# Fitting a nanobody to the edge of a HicB-like antitoxin

The starting design is a 124-residue nanobody that rests two loops, CDR2 and CDR3, against a bacterial HicB-like antitoxin domain-containing protein. Every structure and binding effect described here comes from computation, not experiment.

Target sequence: MGKTRAYKVIFEPAEEGGYTVYVPSLPGCISEGDTYEEALANVKEAIKGWIEVSEQFGDEIPQSDVIVDVVEISLSDEQTA

Starting nanobody: QVQLQESGGGLEQAGDSLRLSCAASGLTLSTNAMGWFRQAPGKEREFVAYIARRTGYTYYTNSVKGRFTISRDNAKNTVYLQMNSLKPEDTAVYYCARFPKSGFVEADGEYDYWGQGTQVTVSS

Computed backbone of the complex, before any changes:
């Protein structure tokens, strides 16, 4: 209670199924799962582990500072054959 | 019993390329995440590269990005490290290792099986 932190995570789907998840603001914080739900649970545990290791060595823990946005572009007709 | 064996090390000139191999027995590499580490004389062992078990997601230390590529051949049960544009500071013993859980891939304490290492020497 009172110690909730939020981190943006990136899910990368595999062709064969499953996901790799990484945390842009926490370098080397990576997890995998067979389903979205499993990968989400695993990355939460990986984040906790990353923080525990970082605190054990007295390192500053980054807050999530990336911005994710969606940009719409128009592809003109001159690109069509 | 799990055994990892690196090979392909040697003496190279700066700017050359070299491919290291890590062959596994007792362990199926297609279902295991793997990493490469290196240790120069008198220095701590440092992280080089990581490959995820399912997606083929890769992660590299900054000093090798764009020059080194980790890959896997599941049919040969082998992980590779393609090293291009070699520099004298790449001189080290290179180790492959298995990452058994999610977490901090740069921490060598997270890895449970290690190879014996292969020497790479890069002269200027």
């Amino acid at each position: 209670m009172g110690k909730t932190r939020a981190y943006k995570v990136i899910f990368e789907p595999a062709e064969e199924g499953g996901y790799t998840v990484y945390v842009p603001s926490l370098p080397g914080c990576i997890s995998e799962g067979d389903t979205y739900e499993e990968a989400l649970a695993n990355v939460k545990e990986a984040i906790k582990g990353w923080i525990e290791v970082s605190e054990q060595f007295g390192d500053e823990i980054p807050q999530s500072d990336v911005i994710v946005d969606v940009v719409e572009i128009s592809l003109s007709d001159e690109q069509t054959a | 019993q799990v055994q990892l064996q690196e090979s392909g090390g040697g003496l190279e000139q700066a700017g050359d390329s070299l491919r290291l191999s890590c062959a596994a027995s007792g362990l199926t590499l297609s279902t295991n995440a793997m990493g490469w580490f290196r240790q120069a004389p008198g220095k701590e062992r440092e992280f080089v590269a990581y490959i995820a078990r399912r997606t083929g997601y890769t992660y590299y230390t900054n000093s090798v990005k764009g020059r080194f590529t980790i890959s896997r051949d599941n049919a040969k049960n082998t992980v590779y490290l393609q090293m291009n544009s070699l520099k004298p500071e790449d001189t080290a013993v290179y180790y492959c290792a298995r990452f058994p859980k999610s977490g901090f891939v740069e921490a060598d304490g997270e890895y449970d099986y290690w190879g014996q290492g292969t020497q790479v020497t890069v002269s200027s």

Residues are numbered sequentially along each chain, without an antibody numbering scheme. In CDR2, Tyr50, Tyr57 and Tyr59 gather around the target's Ile30, while Arg53 and Arg54 form salt bridges with its Glu32 and Asp34. CDR3 runs along the edge of the target's sheet, making backbone hydrogen bonds and setting Phe104 against a helix. Each design is built on the best so far, called the baseline, and compared with it.

## The surface around the target's Ile30

The first substitution is p.Val105Trp. The binder's Val105 packs against the target's Gly28 and Ile30, and shares a backbone hydrogen bond with Gly28. Predicted binding suffers, and no reliable pose emerges. Tryptophan is probably too bulky for a spot where the two backbones come so close.

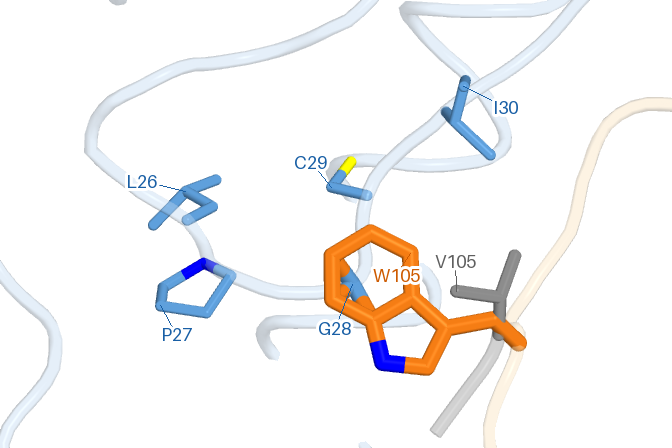
The p.Val105Trp substitution beside target Gly28 and Ile30, with the old side chain gray, the new one orange and target residues blue. Here and below, any dashes link polar atoms that lie close in one sampled model; only those that persist from model to model count as bonds in the text.

In p.Tyr50Ser + p.Tyr57Ala, both original rings touch the target's Ile30, and Tyr57 also covers its Thr20 and Tyr22. The nanobody is predicted to bind less readily, with its placement uncertain. Two small side chains likely leave this nonpolar patch poorly covered.

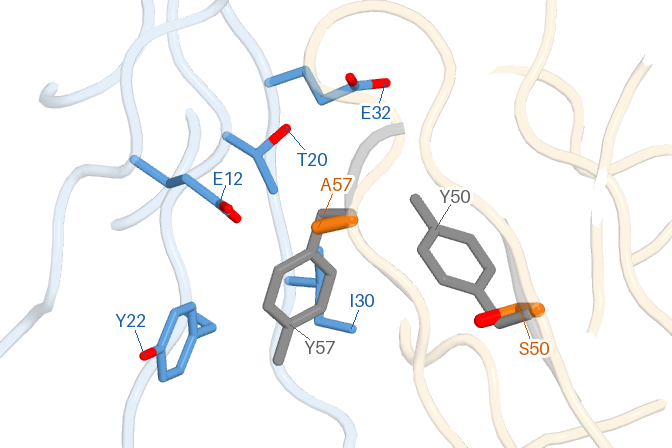
The p.Tyr50Ser + p.Tyr57Ala variant overlaid on the baseline pose, near target Thr20, Tyr22 and Ile30.

Next, p.Tyr57Trp + p.Gly103Asp replaces that same Tyr57 and a glycine whose backbone pairs with the target's Ile30. Modelled binding is impaired, and the complex has no dependable arrangement. The larger ring may fit badly, or the new charge may be unwelcome on an acidic target.

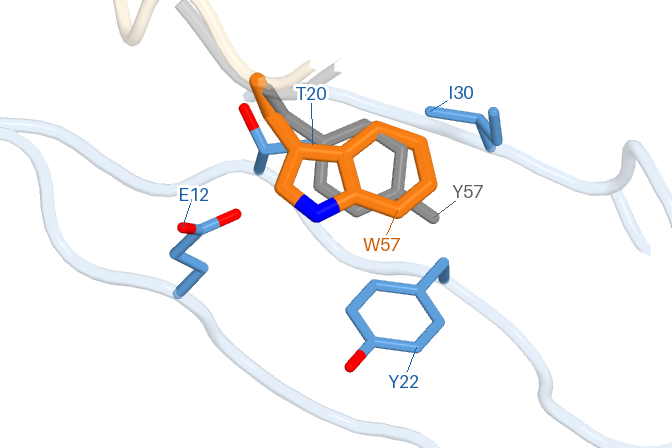
The p.Tyr57Trp substitution overlaid on the baseline pose, by target Glu12, Thr20, Tyr22 and Ile30.

The design p.Arg53Asn + p.Gly103Ala alters that glycine along with the arginine that salt-bridges to the target's Glu32. Its predicted binding is hard to distinguish from the baseline's. Asn53 keeps the packing and backbone hydrogen bond to Glu32, while Ala103 only grazes the target's strand edge and Ala46. The lost salt bridge and glycine bond seem dispensable here.

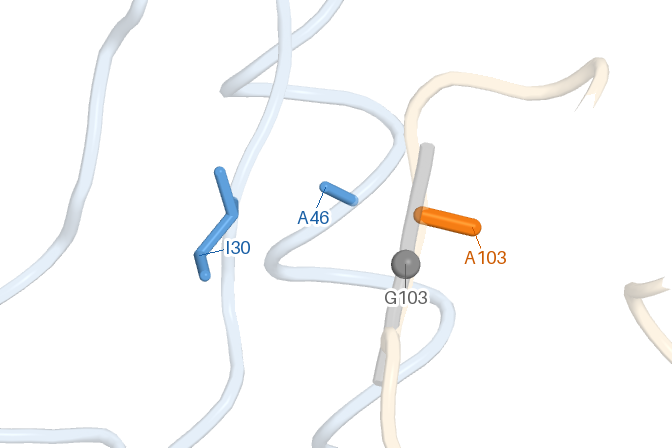
The p.Gly103Ala substitution near target Ile30 and Ala46.

With p.Gly103Ser + p.Phe104Trp, the glycine changes alongside a ring that rests on the target's Gly28 and Trp50. Computed binding holds about steady. Ser103 makes only glancing contact, and Trp104 extends to the target's Val53. Reaching further along the helix brings no evident benefit in this pair.

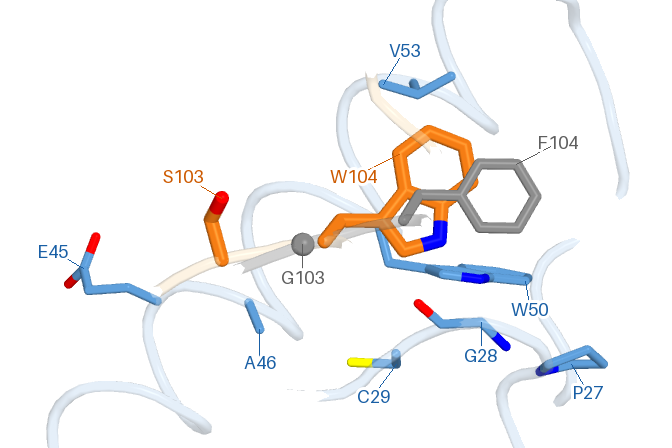
The p.Gly103Ser + p.Phe104Trp substitutions near target Gly28, Ala46, Trp50 and Val53.

In p.Ala52Met + p.Tyr57Leu, the alanine only brushes the target's Thr20 and Glu32, while the tyrosine spans Thr20, Tyr22 and Ile30. Binding is predicted to suffer, and the pose is unresolved. Methionine could crowd a small space, or leucine could be a poor stand-in for a flat ring.

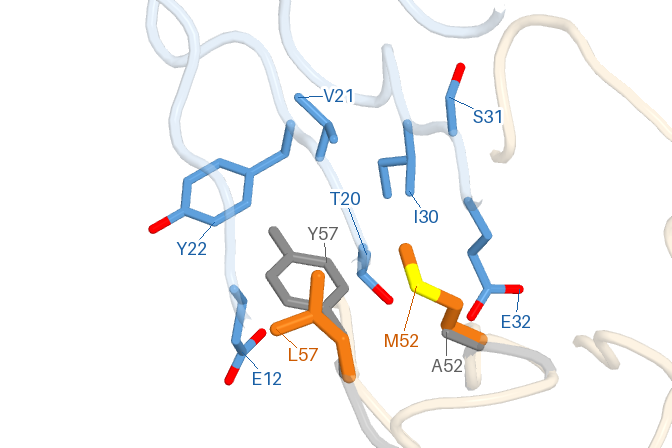
The p.Ala52Met + p.Tyr57Leu variant overlaid on the baseline pose, around target Thr20, Tyr22, Ile30 and Glu32.

The pair p.Gly103Asp + p.Phe104Leu returns to the residues facing the target's Ile30, Gly28 and Trp50. This nanobody is expected to bind less readily and finds no convincing position. Both designs with Asp103 fare worse, which casts suspicion on the charge, though neither tests it alone.

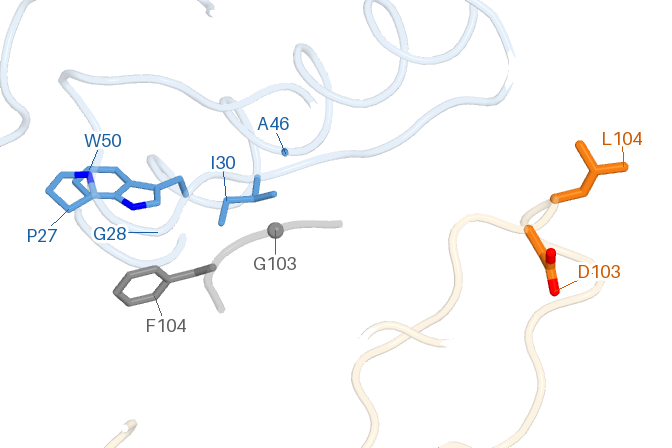
The p.Gly103Asp + p.Phe104Leu variant overlaid on the baseline pose, near target Gly28, Ile30 and Trp50.

In p.Tyr50Ser + p.Arg53Pro, the outgoing residues contact the target's Ile30 and Glu32, respectively. Predicted binding is impaired, with no trustworthy pose. Serine offers Ile30 little cover, and proline restricts the backbone and lacks an amide hydrogen, so either could be responsible.

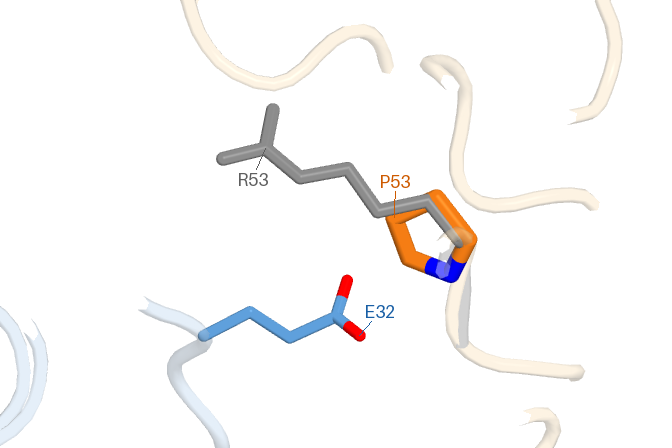
The p.Arg53Pro substitution overlaid on the baseline pose, beside target Glu32.

On its own, p.Gly103Tyr puts a large ring on the residue paired with the target's Ile30 backbone. It is predicted to bind about as well as the baseline. Its pose is uncertain, however, so contacts cannot explain the apparent tolerance.

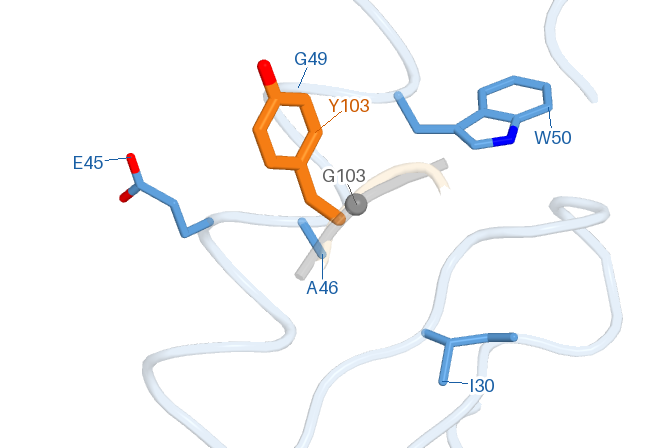
The p.Gly103Tyr substitution near target Ile30, Ala46, Gly49 and Trp50.

## CDR2 and the target's strands

Next is p.Arg54Tyr + p.Tyr59Phe. The binder's Arg54 bonds to the target's Glu32 and Asp34, while Tyr59 packs on Pro27, Gly28 and Ile30 and hydrogen-bonds to the Gly28 backbone. Modelled binding stays roughly level.

Tyr54 keeps the backbone bond to Glu32, trades the Asp34 salt bridge for a hydrogen bond, and packs against the target's Ala14 and Gly18. Phe59 loses the hydrogen bond and the Ile30 contact, while the binder's Ala52 settles against target Thr20. Gains and losses may cancel, and the starting design remains the baseline.

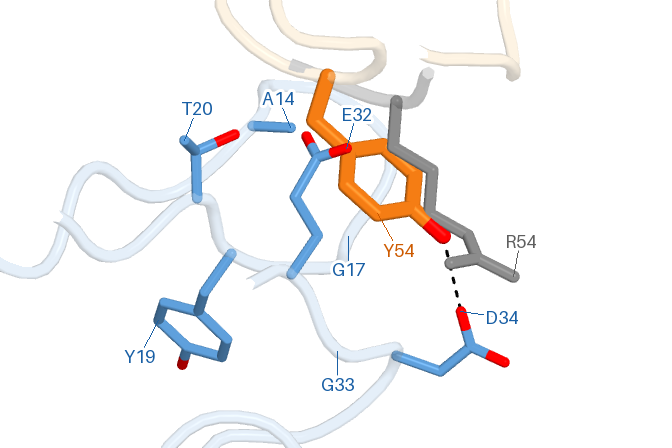
The p.Arg54Tyr substitution among target Ala14, Glu32 and Asp34.

The design p.Tyr57Phe + p.Phe104Asn changes the ring over the target's Thr20, Tyr22 and Ile30, and the ring against its Gly28 and Trp50. Predicted binding improves, and both substitutions enter the baseline.

Phe57 keeps the tyrosine's partners and adds the target's Glu12. Asn104 retains only the Trp50 contact, and the binder's Ala52 again packs on Thr20. Dropping a hydroxyl may let the ring at 57 sit better, but the credit cannot be divided between the two changes.

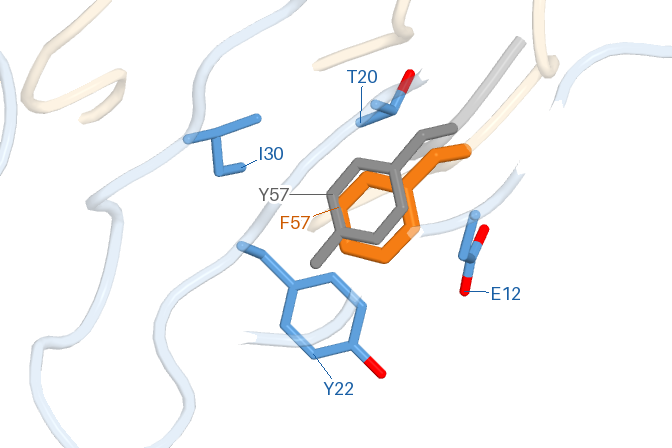
The p.Tyr57Phe substitution over target Glu12, Thr20, Tyr22 and Ile30.

Then p.Thr55Ser removes a methyl group from a residue that, in the starting design, packs on the target's Ala14 and Thr20 and hydrogen-bonds to Thr20. The nanobody is now predicted to bind more readily, so Ser55 is carried forward.

Serine switches partners, hydrogen-bonding to the target's Glu16 through both backbone and side chain. The neighbouring Arg54 gains packing on target Tyr19, a salt bridge to Glu32 and a hydrogen bond to the Gly33 backbone, while Ala52 leaves Thr20. The smaller side chain seems to let CDR2 reseat against this acidic surface.

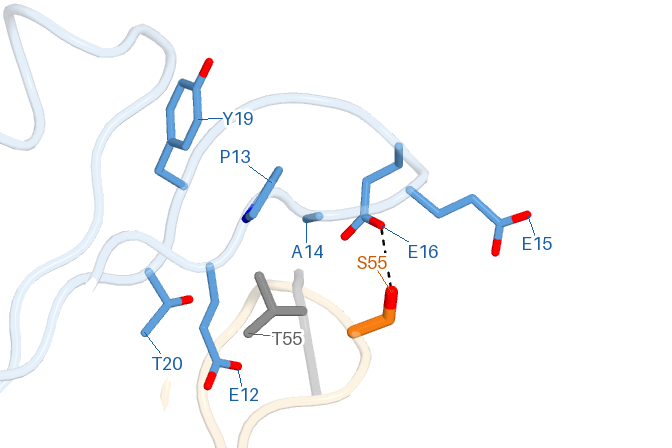
The p.Thr55Ser substitution near target Ala14, Glu16 and Thr20.

In p.Ser55Tyr + p.Phe57Tyr, the serine bonded to the target's Glu16 becomes a ring, and the phenylalanine over Tyr22 and Ile30 regains its hydroxyl. Predicted binding is far looser, and no clear pose survives. The starting design accommodates Tyr57, so bulk at 55 is the likelier culprit, though it is not isolated.

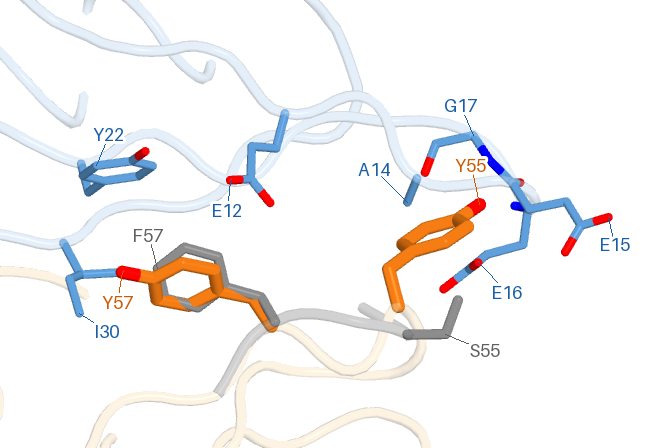
The p.Ser55Tyr + p.Phe57Tyr variant overlaid on the baseline pose, near target Glu16, Tyr22 and Ile30.

## The target's helix and sheet edge

The substitutions p.Tyr50Trp + p.Gly103Ile replace two residues that meet the target's Ile30, one by packing and one through the backbone. Computed binding holds about steady. The binder's new Trp50 still covers Ile30, while Ile103 gives up the backbone bond and leans on the target's Gly49 and Trp50. The binder's Asn104 picks up Gly28, but its Ser102 loses the target's Ser31 and Asn42. CDR3 appears to exchange one set of contacts for another of similar worth.

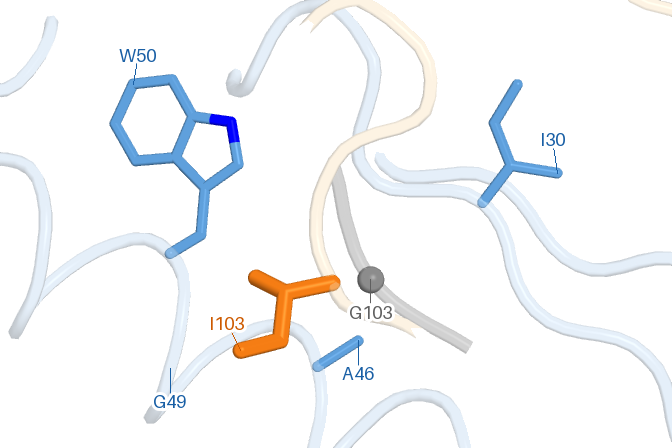
The p.Gly103Ile substitution near target Ile30, Ala46, Gly49 and Trp50.

With p.Ser102Glu, the outgoing serine hydrogen-bonds to the target's Ser31 and packs against Ser31 and Asn42. Predicted binding is essentially unaffected. Glutamate keeps the packing and reaches the target's Ala46, perhaps offsetting the hydrogen bond it loses.

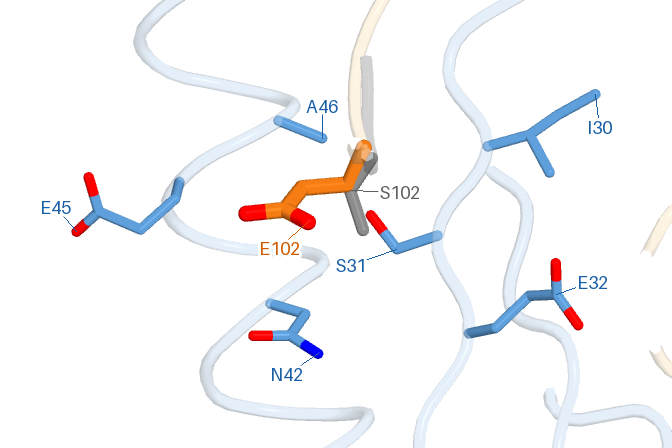
The p.Ser102Glu substitution near target Ser31, Asn42 and Ala46.

Next comes p.Arg53Phe + p.Tyr59Met. In this baseline, Arg53 salt-bridges to the target's Glu32 and Asp34, and Tyr59 bonds to the Gly28 backbone while packing on Gly28 and Ile30. The variant is expected to bind much less readily.

Phe53 keeps the packing and backbone bond to Glu32 but cannot form salt bridges. Met59 touches the target's Pro27 and Gly28, without the hydrogen bond or Ile30. Despite some new packing nearby, Arg54 loses its Glu32 salt bridge and Ser55 its backbone bond to Glu16. Asn53 and Phe59 were tolerated in earlier pairs, so the cost may lie in this wider loosening of CDR2.

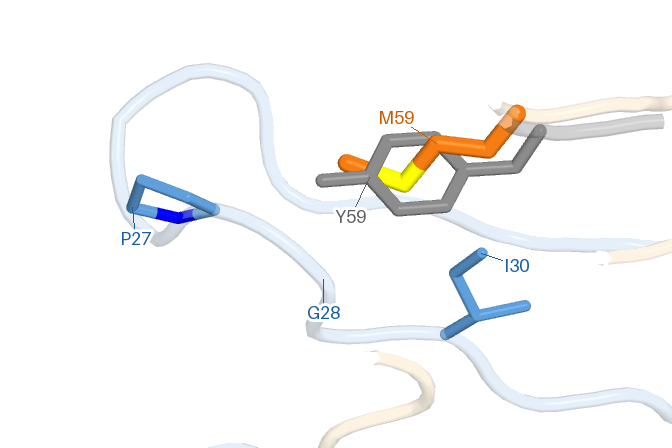
The p.Tyr59Met substitution beside target Pro27, Gly28 and Ile30.

The design p.Ser55Phe + p.Phe57Ile replaces the partner of the target's Glu16 and the ring spanning its Glu12, Thr20, Tyr22 and Ile30. Modelled binding is severely impaired, and the nanobody cannot be placed reliably. Phenylalanine at 55 lacks serine's hydroxyl and may crowd the loop, while isoleucine probably covers the sheet less well than a ring.

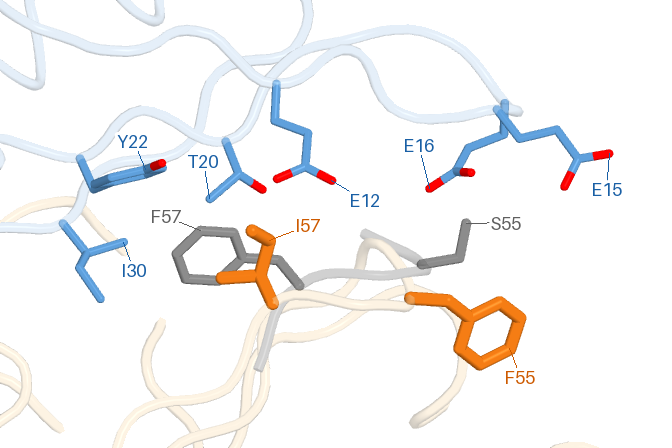
The p.Ser55Phe + p.Phe57Ile substitutions near target Glu16, Thr20, Tyr22 and Ile30.

In p.Phe57Gln + p.Val105Pro, that ring changes together with the valine bonded to the target's Gly28 backbone. Predicted binding is much looser than the baseline's, with no settled pose. Glutamine puts a polar group on a largely nonpolar patch, and proline cannot donate a backbone hydrogen bond. Either could undo the fit.

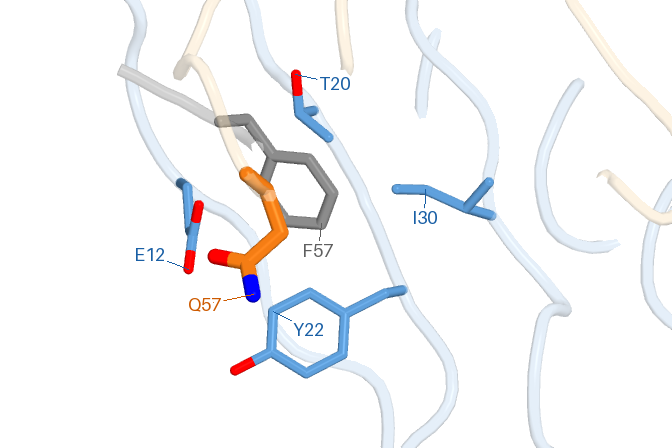
The p.Phe57Gln substitution by target Glu12, Thr20, Tyr22 and Ile30.

The pair p.Ser102Asn + p.Ala107Phe changes the serine against the target's Ser31 and Asn42, plus an alanine with no lasting target contact. Computed binding improves over the baseline, and both substitutions are kept.

Asn102 preserves the packing and hydrogen-bonds to the target's Glu32 backbone in place of Ser31. Phe107 only skims the target's Val53, and the binder's Arg53 loses its salt bridge to Asp34. The new bond to the strand edge is a plausible source of the gain, though Phe107 might also help shape the loop.

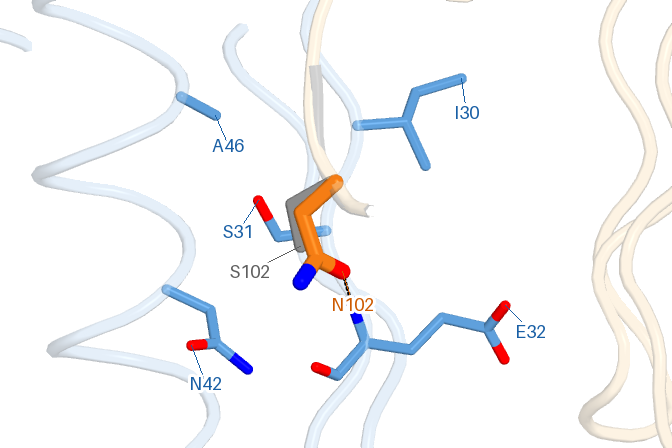
The p.Ser102Asn substitution near target Ser31, Glu32 and Asn42.

## The whole interface

The best design overall is p.Thr55Ser + p.Tyr57Phe + p.Ser102Asn + p.Phe104Asn + p.Ala107Phe. It is predicted to bind far better than the starting design, with moderate confidence in the modelled interface.

Final nanobody: QVQLQESGGGLEQAGDSLRLSCAASGLTLSTNAMGWFRQAPGKEREFVAYIARRSGFTYYTNSVKGRFTISRDNAKNTVYLQMNSLKPEDTAVYYCARFPKNGNVEFDGEYDYWGQGTQVTVSS

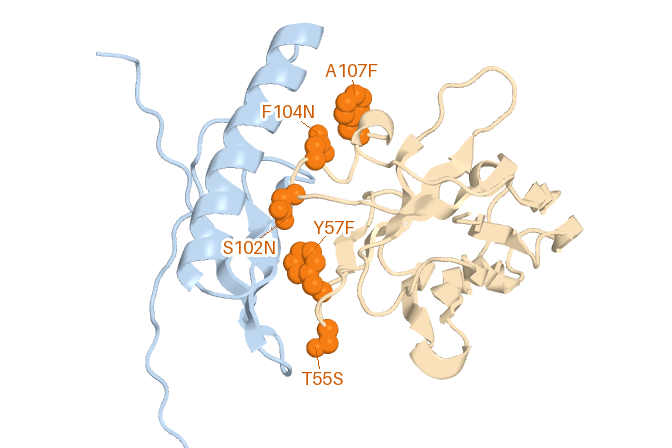
The final complex, with the target pale blue, the binder pale orange and side chains that differ from the start as orange spheres.

The predictions favor aromatic cover around the target's Ile30, supplied by the binder's Tyr50, Phe57 and Tyr59. Position 57 does best as phenylalanine, and every design with something other than phenylalanine or tyrosine there fares worse, although each carries a second substitution. On the acidic side, they favor a small, polar Ser55 facing the target's Glu16, with Arg53 and Arg54 engaging its Glu32 and Asp34.

In CDR3, the favored arrangement follows the target's sheet edge: Asn102 bonds to the Glu32 backbone, Gly103 to Ile30 and a compact Val105 to Gly28. Position 103 accepts several uncharged residues without gain, and 104 needs no ring to meet the target's Trp50.

The clearest thing to avoid is tryptophan at 105. Paired substitutions also argue against rings at 55, serine at 50, aspartate at 103, proline at 53 or 105, and combining phenylalanine at 53 with methionine at 59.